User: The target is a STAS domain-containing protein from Planctomycetota.

Target sequence: MRISHEDHGVTSLVALAGDFLEESCEVFKKTVSERFESGIRNIVLDMTGVAVIDSVGLESLLWVNDESTRNSGRFKMVGIGGNVSEALNVTRLVRRFDLEESVESAARSLR

Starting nanobody, numbered sequentially along the chain: QVQLQESGGGLVQPGGSLRLSCAASGRTSSSYFMGWFRQAPGKGREFVASIAWRTDFTDYTDSVKGRFTISRDNAKNTMYLQMNNLKPEDTATYYCARYRIRAGGGGLLREEHWGQGTQVTVSS

Co-folded model of the target and the binder:
Amino acid sequence: MRISHEDHGVTSLVALAGDFLEESCEVFKKTVSERFESGIRNIVLDMTGVAVIDSVGLESLLWVNDESTRNSGRFKMVGIGGNVSEALNVTRLVRRFDLEESVESAARSLR
Amino acid sequence: QVQLQESGGGLVQPGGSLRLSCAASGRTSSSYFMGWFRQAPGKGREFVASIAWRTDFTDYTDSVKGRFTISRDNAKNTMYLQMNNLKPEDTATYYCARYRIRAGGGGLLREEHWGQGTQVTVSS
């Protein structure tokens, strides 16, 4: 899985590409932690490039959500395709996350 | 191969308490969800509570929030459900479940294991 980010003020736009599986989760958590350490408060996670997700990937999303709250910030996800949506539904996690239709919509909601 | 064994069910008066246990045995991964589901006669099986095993995130159905507490003991590979202030509507067979998912690549893979169930009866 490849991870990129683009910082705008206290918001980081983090984009994922590939499979969000157990072996990817340490790099993901490290990337997010580094954003918080750099002064970022809000995370907008673009999941458009995520083809596959498993239960470990889902637990990593729960972790980011809680860490964002602990840092007095917000966590938003965009690009929730059928794969990720199905995973959230069968694990009953849909309501745990703040889902937006687009990066633009998510960014607007944080202003 | 995962095997789940529930225990702790029984007959209790309204307002009473019970603690259910679910011991897991066999090969397991380090990340999965475990949960309690219940089924009353003539009704479908309904979700009660869940716990994400790696991170301890919990979820509860609205009707049990504040009365039931799910927890785990990693060393014993055991999940618990503490049920306080029990009501007649809590009467059901309680099932423990362990599940993992993988979504993508053209479908959803679900790995689910269920216990045999333990009866909880709340009656005066």

Every structure and binding effect discussed here is computed rather than measured.

The first step makes G106S+R110P in the nanobody. What does that do to the interaction with the target?

Advisor: It is predicted to loosen the interaction greatly. Both positions are in CDR3, where G106 has no lasting target contact and R110 only grazes the target's V90. The variant cannot be placed reliably, and such sparse contacts do not explain why. The starting nanobody remains the template, the best design so far, on which the next step builds.

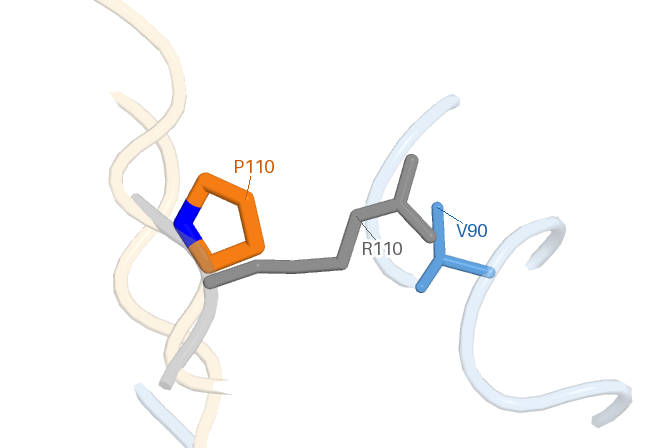
R110P beside target V90, with the old side chain in gray, the new one in orange and target residues in blue. Throughout, dashed lines are the polar contacts of just the one model drawn; the text counts only contacts that most of the models share.

User: How would you characterise the effect of Y32F+R100K on binding?

Advisor: Neutral: predicted binding is essentially unaltered. Position 32 in CDR1 brushes the target's E59 with or without its hydroxyl, and position 100 in CDR3 stays positive and just reaches the target's S55. Binder F33 picks up packing against target T91, with no clear benefit. Neither substitution is kept.

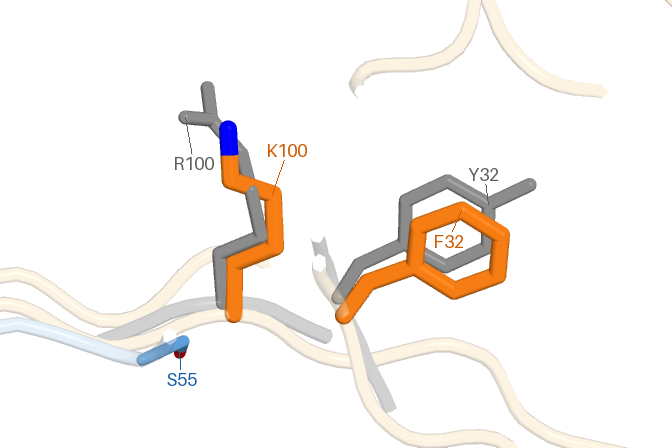
Y32F+R100K, shown with target S55.

User: Up, down or flat: where does D59N+R102G take binding?

Advisor: Down, in the prediction. In the template, D59 of CDR2 forms a salt bridge with target R96, and R102 of CDR3 lies against target L21, V52 and D54. The variant has no dependable bound arrangement. Losing the bridging charge or the long side chain could each be responsible, and the template stays as it is.

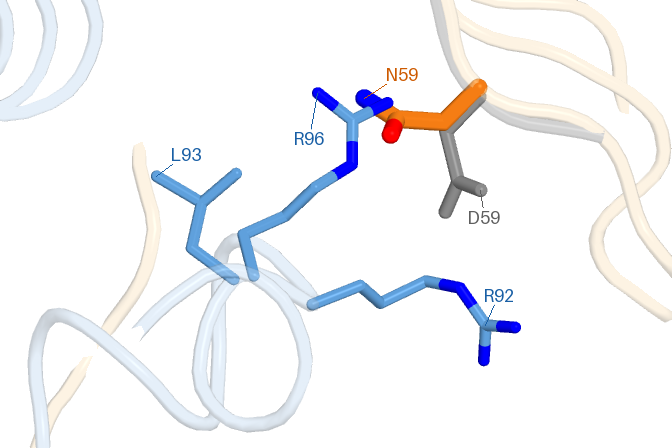
D59N laid onto the earlier design's pose, with target R92, L93 and R96.

User: What does F57W do to the interaction?

Advisor: Nothing notable; the modelled interaction holds. F57 in CDR2 rests on target L62, and the larger tryptophan also reaches L93 and R96. Meanwhile target T91 trades contact with binder I101 for binder F33, and binder R54 comes near the like-charged target K29. There seems to be room for a bigger ring but no net reward, so F57 stays.

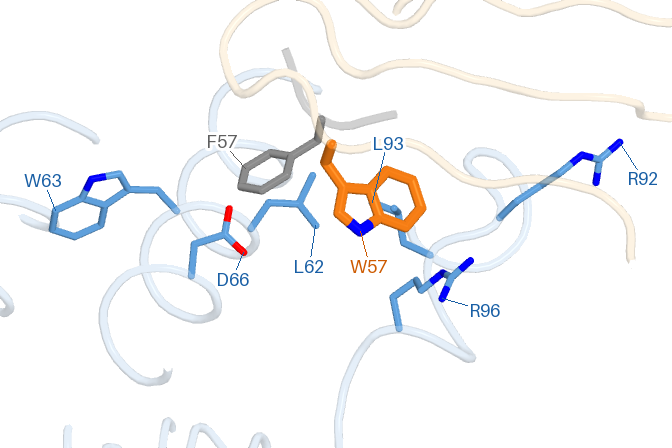
F57W with target L62, W63, D66, R92, L93 and R96.

User: What is the effect of A52R+G104I?

Advisor: Very unfavourable: predicted binding suffers badly. The small A52 in CDR2 sits against target E59, while G104 in CDR3 skims target A51, V52 and N83. An arginine near a glutamate might look attractive, but no convincing complex emerges. Both substitutions add considerable bulk, so crowding at either site is plausible. The pair is dropped.

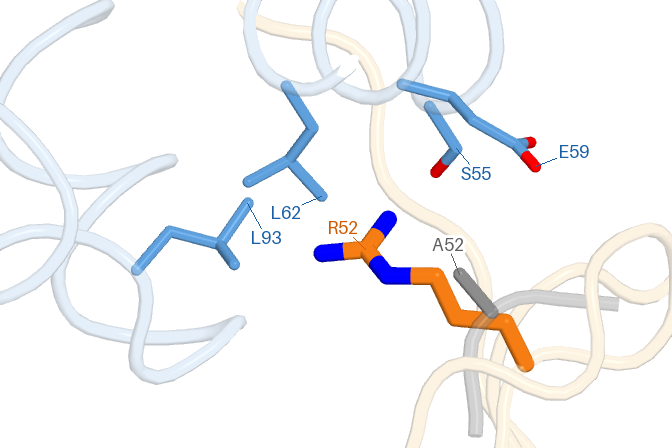
A52R with target S55, E59, L62 and L93.

User: Is binding up, down or flat with A103N?

Advisor: Predicted to be far down. A103 in CDR3 makes a backbone-to-backbone hydrogen bond with target I53 and fits against target N83 and A87. With asparagine, the nanobody's position becomes uncertain. A larger, polar side chain probably fits poorly where the two backbones approach so closely. The template keeps alanine.

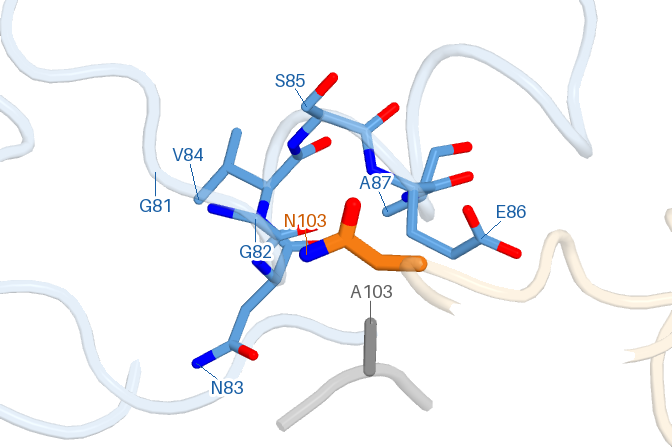
A103N laid onto the earlier design's pose, with target residues G81 through A87.

User: What happens to the interaction with R100L+I101N?

Advisor: It loosens sharply in the prediction. R100 hardly meets the target, but its CDR3 neighbour I101 packs against target D54, L58, A87 and T91 and hydrogen-bonds through its backbone to S55. The variant has no trustworthy placement and is discarded. Putting a polar amide on that largely nonpolar patch is the likelier cause, although the two substitutions are not separated.

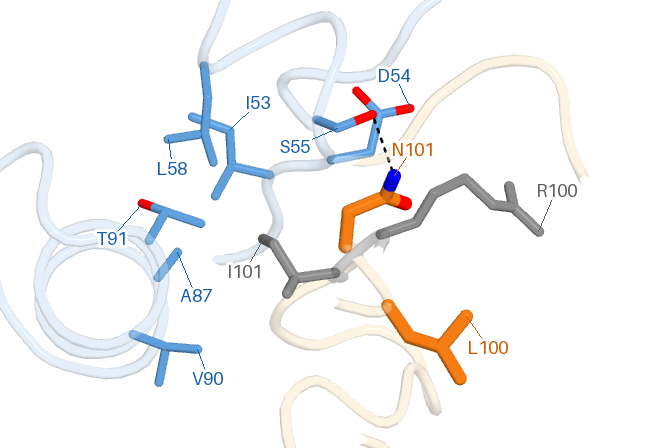
R100L+I101N with target I53, D54, S55, L58, A87, V90 and T91.

User: Characterise the effect of R100E+R110P.

Advisor: Favourable: computed binding improves. Before and after, these CDR3 positions make only glancing contact, 100 with target S55 and 110 with target V90. The shifts lie elsewhere. Binder S31, F33 and L108 gain packing on target S55, T91 and V52 respectively, while binder F33, F47 and R102 lose it on target S55, R92 and L21.

The charge reversal or proline's rigidity may favour a useful loop shape, but neither can take the credit alone. Since R110P is compatible with improvement here, suspicion for the first step falls on G106S. R100E+R110P becomes the template.

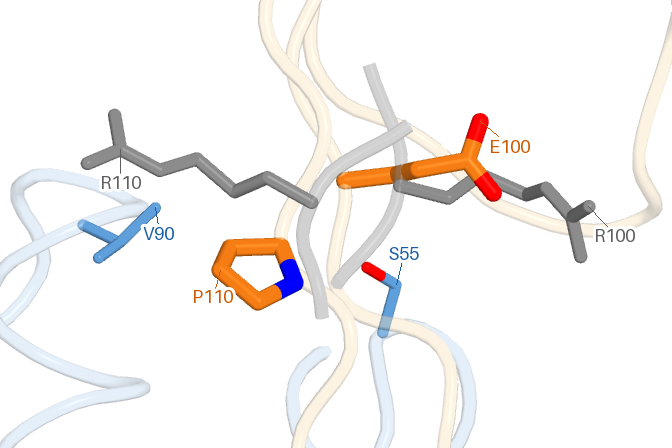
R100E+R110P with target S55 and V90.

User: Up, down or flat for Y99D+I101L?

Advisor: Steeply down, as modelled. In CDR3, Y99 leans on target T91 and R92, and I101 contacts target D54, A87, V90 and T91 while its backbone bonds to S55. Aspartate replaces a ring with a short charged group, and leucine keeps the hydrophobicity but moves the branch point. Either might explain why no reliable complex appears. Neither is carried forward.

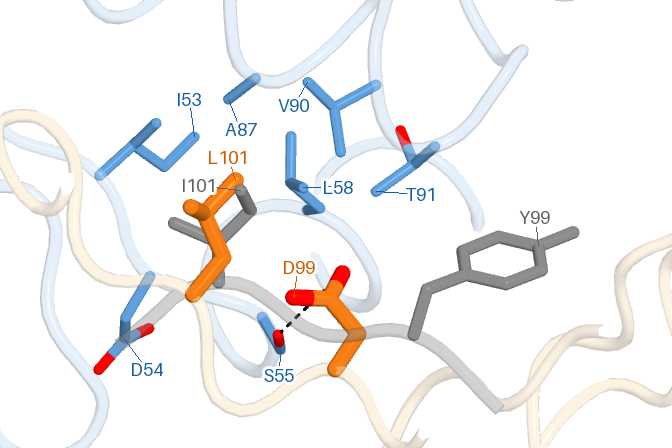
Y99D+I101L with target I53, D54, S55, L58, A87, V90 and T91.

User: What does S30D+Y99S do to the interaction?

Advisor: Little; the interaction is predicted to hold. Position 30 in CDR1 gives up its hydrogen bond to target E22, and serine at 99 touches target V90 and T91 in place of T91 and R92. Binder S31 exchanges packing for a hydrogen bond to the backbone of target V56, binder F33 regains target S55, and binder D59 forms a salt bridge with target R95. Gains may offset losses, and a ring at 99 is evidently dispensable in this combination. The template is unchanged.

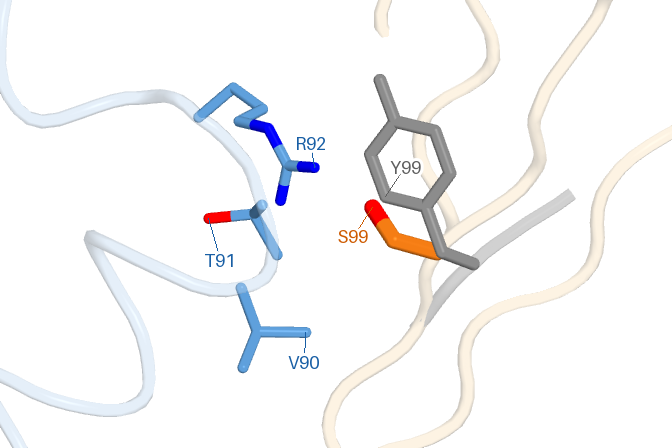
Y99S with target V90, T91 and R92.

User: How does binding fare with E112F?

Advisor: Very unfavourably, according to the prediction. E112 in CDR3 forms a salt bridge with target R92, which an uncharged phenylalanine cannot do. The variant finds no well-defined position on the target, suggesting that this charge pair helps anchor the loop. E112 is retained.

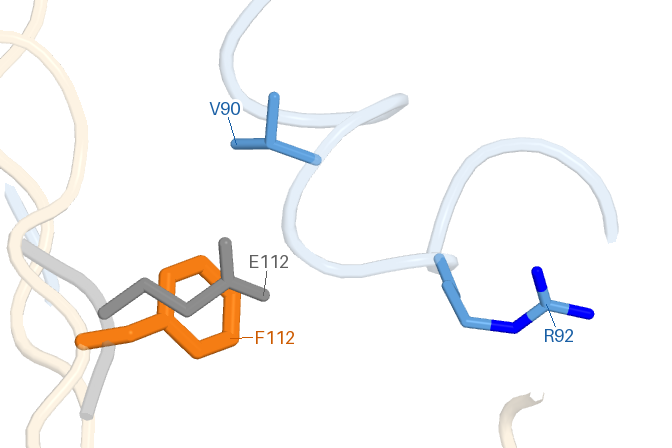
E112F with target V90 and R92.

User: Does F33V send binding up or down, or leave it flat?

Advisor: Predicted binding goes a long way down. The ring of F33 in CDR1 spans target L58, E59, L62, T91 and L93, a leucine-rich helical surface. Valine is also hydrophobic but probably too short to cover it, and the complex can no longer be modelled with confidence. F33 stays.

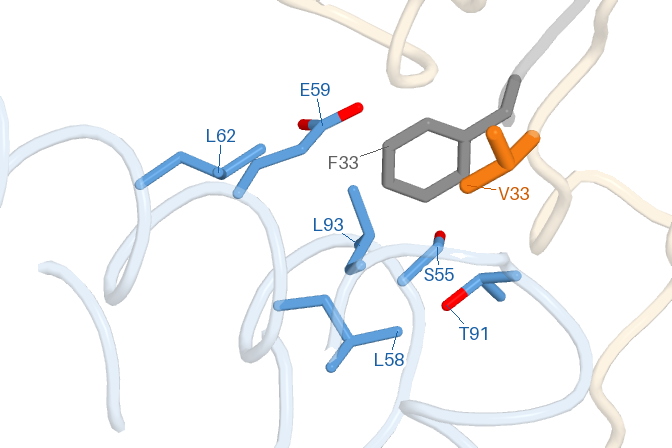
F33V with target S55, L58, E59, L62, T91 and L93.

User: What does Y32L+L108I do to the interaction?

Advisor: It is expected to loosen it severely. Y32 in CDR1 only grazes target E59, whereas L108 in CDR3 lies on target V52, N83, E86 and A87. With no credible placement for the variant, the contacts cannot say which substitution is responsible. The template does not change.

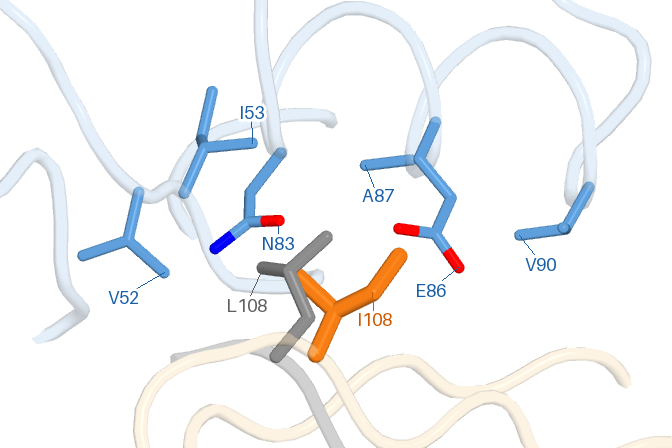
L108I with target V52, I53, N83, E86, A87 and V90.

User: And how would you characterise L108I alone?

Advisor: Highly favourable: predicted binding improves greatly. Isoleucine keeps the contacts with target N83, E86 and A87 and loses V52, so the contacts alone do not explain the gain. Branching nearer the backbone may steady the loop or suit that helix better.

This also points to Y32L as the trouble in the previous step, alone or in combination. As phenylalanine is tolerated at 32, an aromatic ring there may support the nanobody's own structure. L108I joins the template.

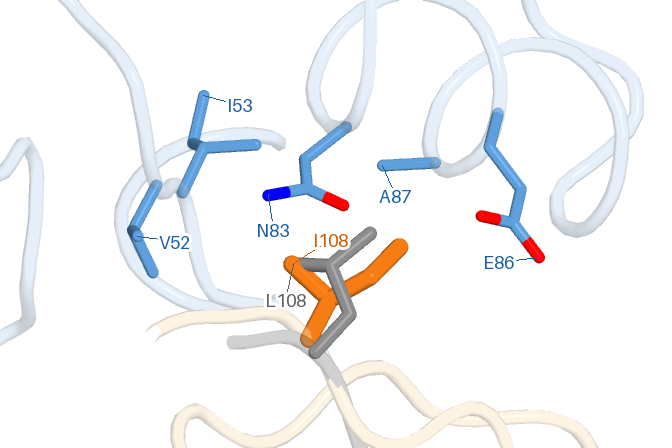
L108I with target V52, I53, N83, E86 and A87.

User: On this template, is E112F up, down or flat?

Advisor: Far down again in the prediction. This time the variant can be placed: the salt bridge to target R92 is gone, and F112 makes no persistent contact. Packing on R92 passes from the binder's framework F37 to F47. Binder F33 loses target E59 and L62, while binder R54 settles against E59 and nears the positive target K29. The same outcome on two templates strengthens the case for the salt bridge, and E112 remains.

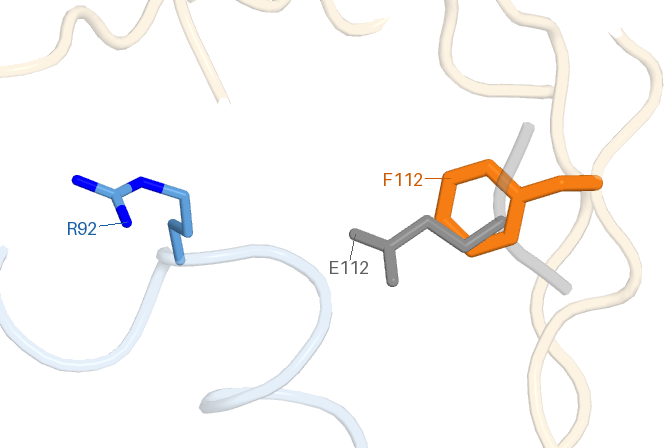
E112F with target R92.

User: What does Y99F do to the interaction?

Advisor: It tightens the modelled interaction. In this template, Y99 of CDR3 packs only against target T91, while phenylalanine reaches V90, T91 and R92. Binder F33 also gains contact with target S55, and binder D59 gains packing and a salt bridge with target R96. Removing the hydroxyl may let the ring seat more closely. Y99F is carried forward.

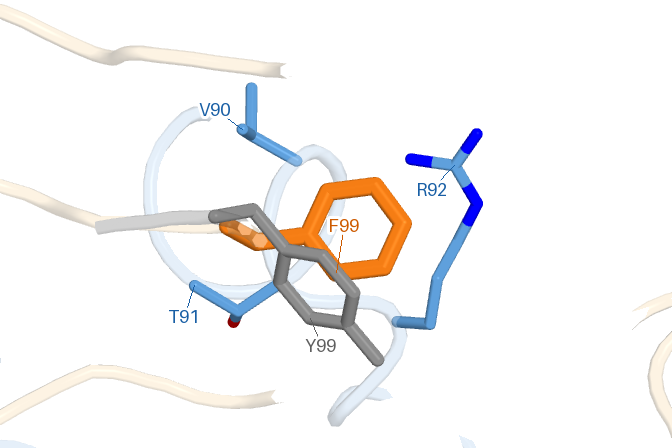
Y99F with target V90, T91 and R92.

User: What is the effect of F33L+G106S on binding?

Advisor: Strongly unfavourable: computed binding suffers. F33 in CDR1 covers target S55, L58, E59, T91 and L93, and G106 in CDR3 lightly touches target V52 and N83. The variant yields no reliable complex and is set aside. Leucine may be a poor replacement for the flat ring, and serine may restrict a backbone that needs glycine's freedom. Both readings agree with earlier steps, but this one cannot distinguish them.

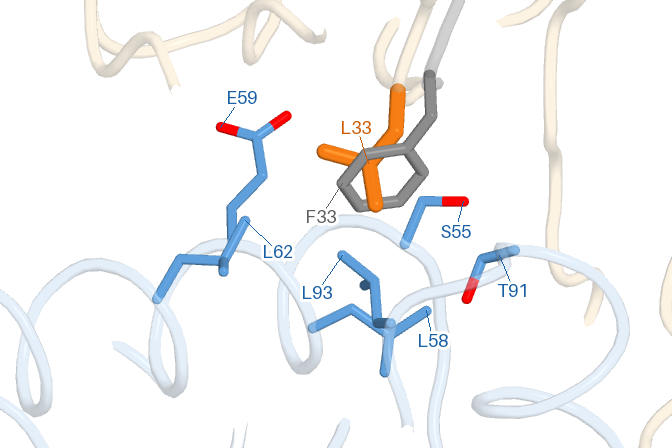
F33L with target S55, L58, E59, L62, T91 and L93.

User: Up, down or flat with R54Y?

Advisor: Down by a large margin, as predicted. R54 in CDR2 forms a salt bridge with target E22 and rests on V56. Tyrosine keeps the backbone hydrogen bond to target E59 and packs against that residue, but loses both E22 and V56. Binder S31 also loses its hydrogen bond to the backbone of target S55, and binder F57 its contact with target D66. Arginine's charge and reach appear to matter, and the template keeps it.

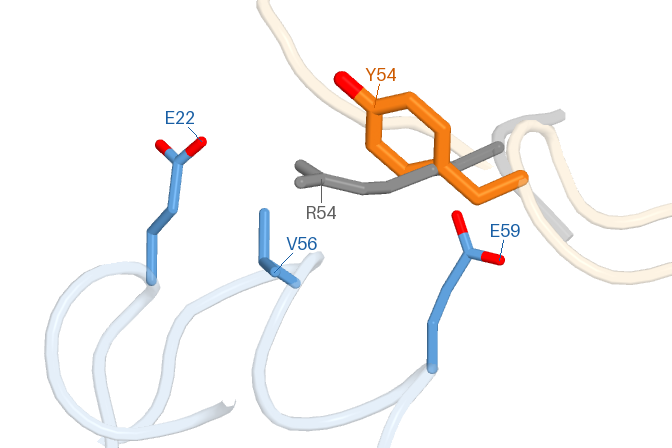
R54Y with target E22, V56 and E59.

User: What does F33N+F57P do to the interaction?

Advisor: The prediction is a much looser interaction. F33 in CDR1 covers the patch around target L58 and L93, and F57 in CDR2 lies along target L62, W63 and D66. Without these rings, no dependable binding position emerges. Lost nonpolar packing is a likely cause, and proline may also distort CDR2, though their shares are unknown. The pair is not kept.

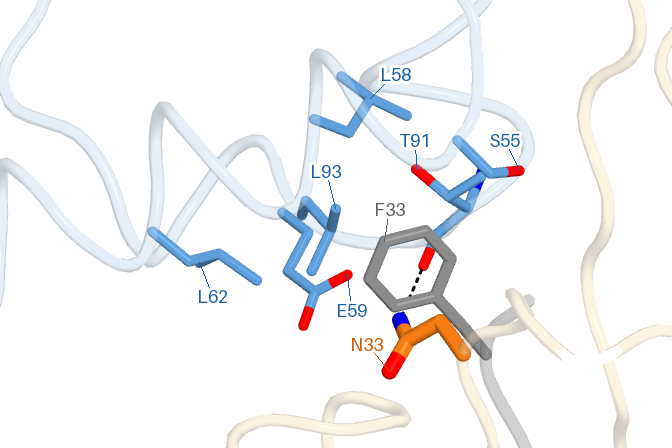
F33N with target S55, L58, E59, L62, T91 and L93.

User: Which design is best overall, and what does this target want from a binder?

Advisor: The best carries Y99F+R100E+L108I+R110P, all in CDR3. It is predicted to bind far better than the starting nanobody, with a confidently modelled interface.

Final sequence: QVQLQESGGGLVQPGGSLRLSCAASGRTSSSYFMGWFRQAPGKGREFVASIAWRTDFTDYTDSVKGRFTISRDNAKNTMYLQMNNLKPEDTATYYCARFEIRAGGGGILPEEHWGQGTQVTVSS

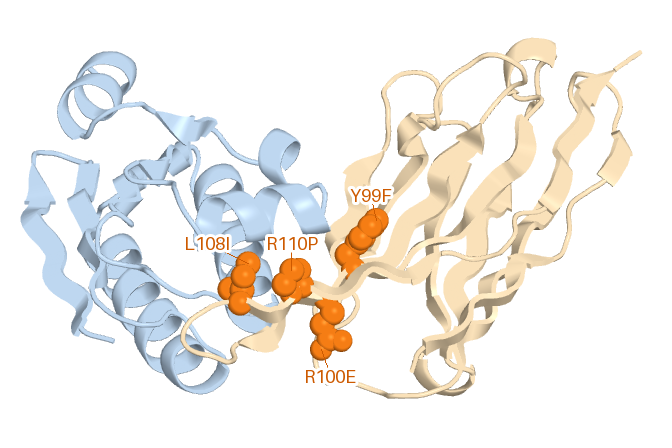
The whole final complex, with the target in pale blue, the binder in pale orange and side chains that differ from the start as orange spheres.

The predictions favour closely fitted hydrophobic side chains on the target's helices. Binder F33 covers target L58, T91 and L93, and an aromatic at binder position 57 lies on target L62. Binder I101 contacts target L58, A87, V90 and T91 while its backbone bonds to S55. Isoleucine is preferred to leucine at binder position 108, against target N83, E86 and A87, and phenylalanine to tyrosine at 99, against target V90, T91 and R92. Binder E100 and P110 are supported only as a pair.

Around this core, the predictions favour complementary charges: binder R54 with target E22, binder E112 with target R92 and, less certainly, binder D59 with target R95 and R96. Binder S31 and T55 supply hydrogen bonds to target E59.

In the binder, they argue against shrinking F33, replacing the small A103 with asparagine, or trading the charge of R54 or E112 for an aromatic ring. On weaker evidence, from paired substitutions, they also discourage adding bulk at A52, G104 or G106, replacing I101, and removing the ring at 32 or 57.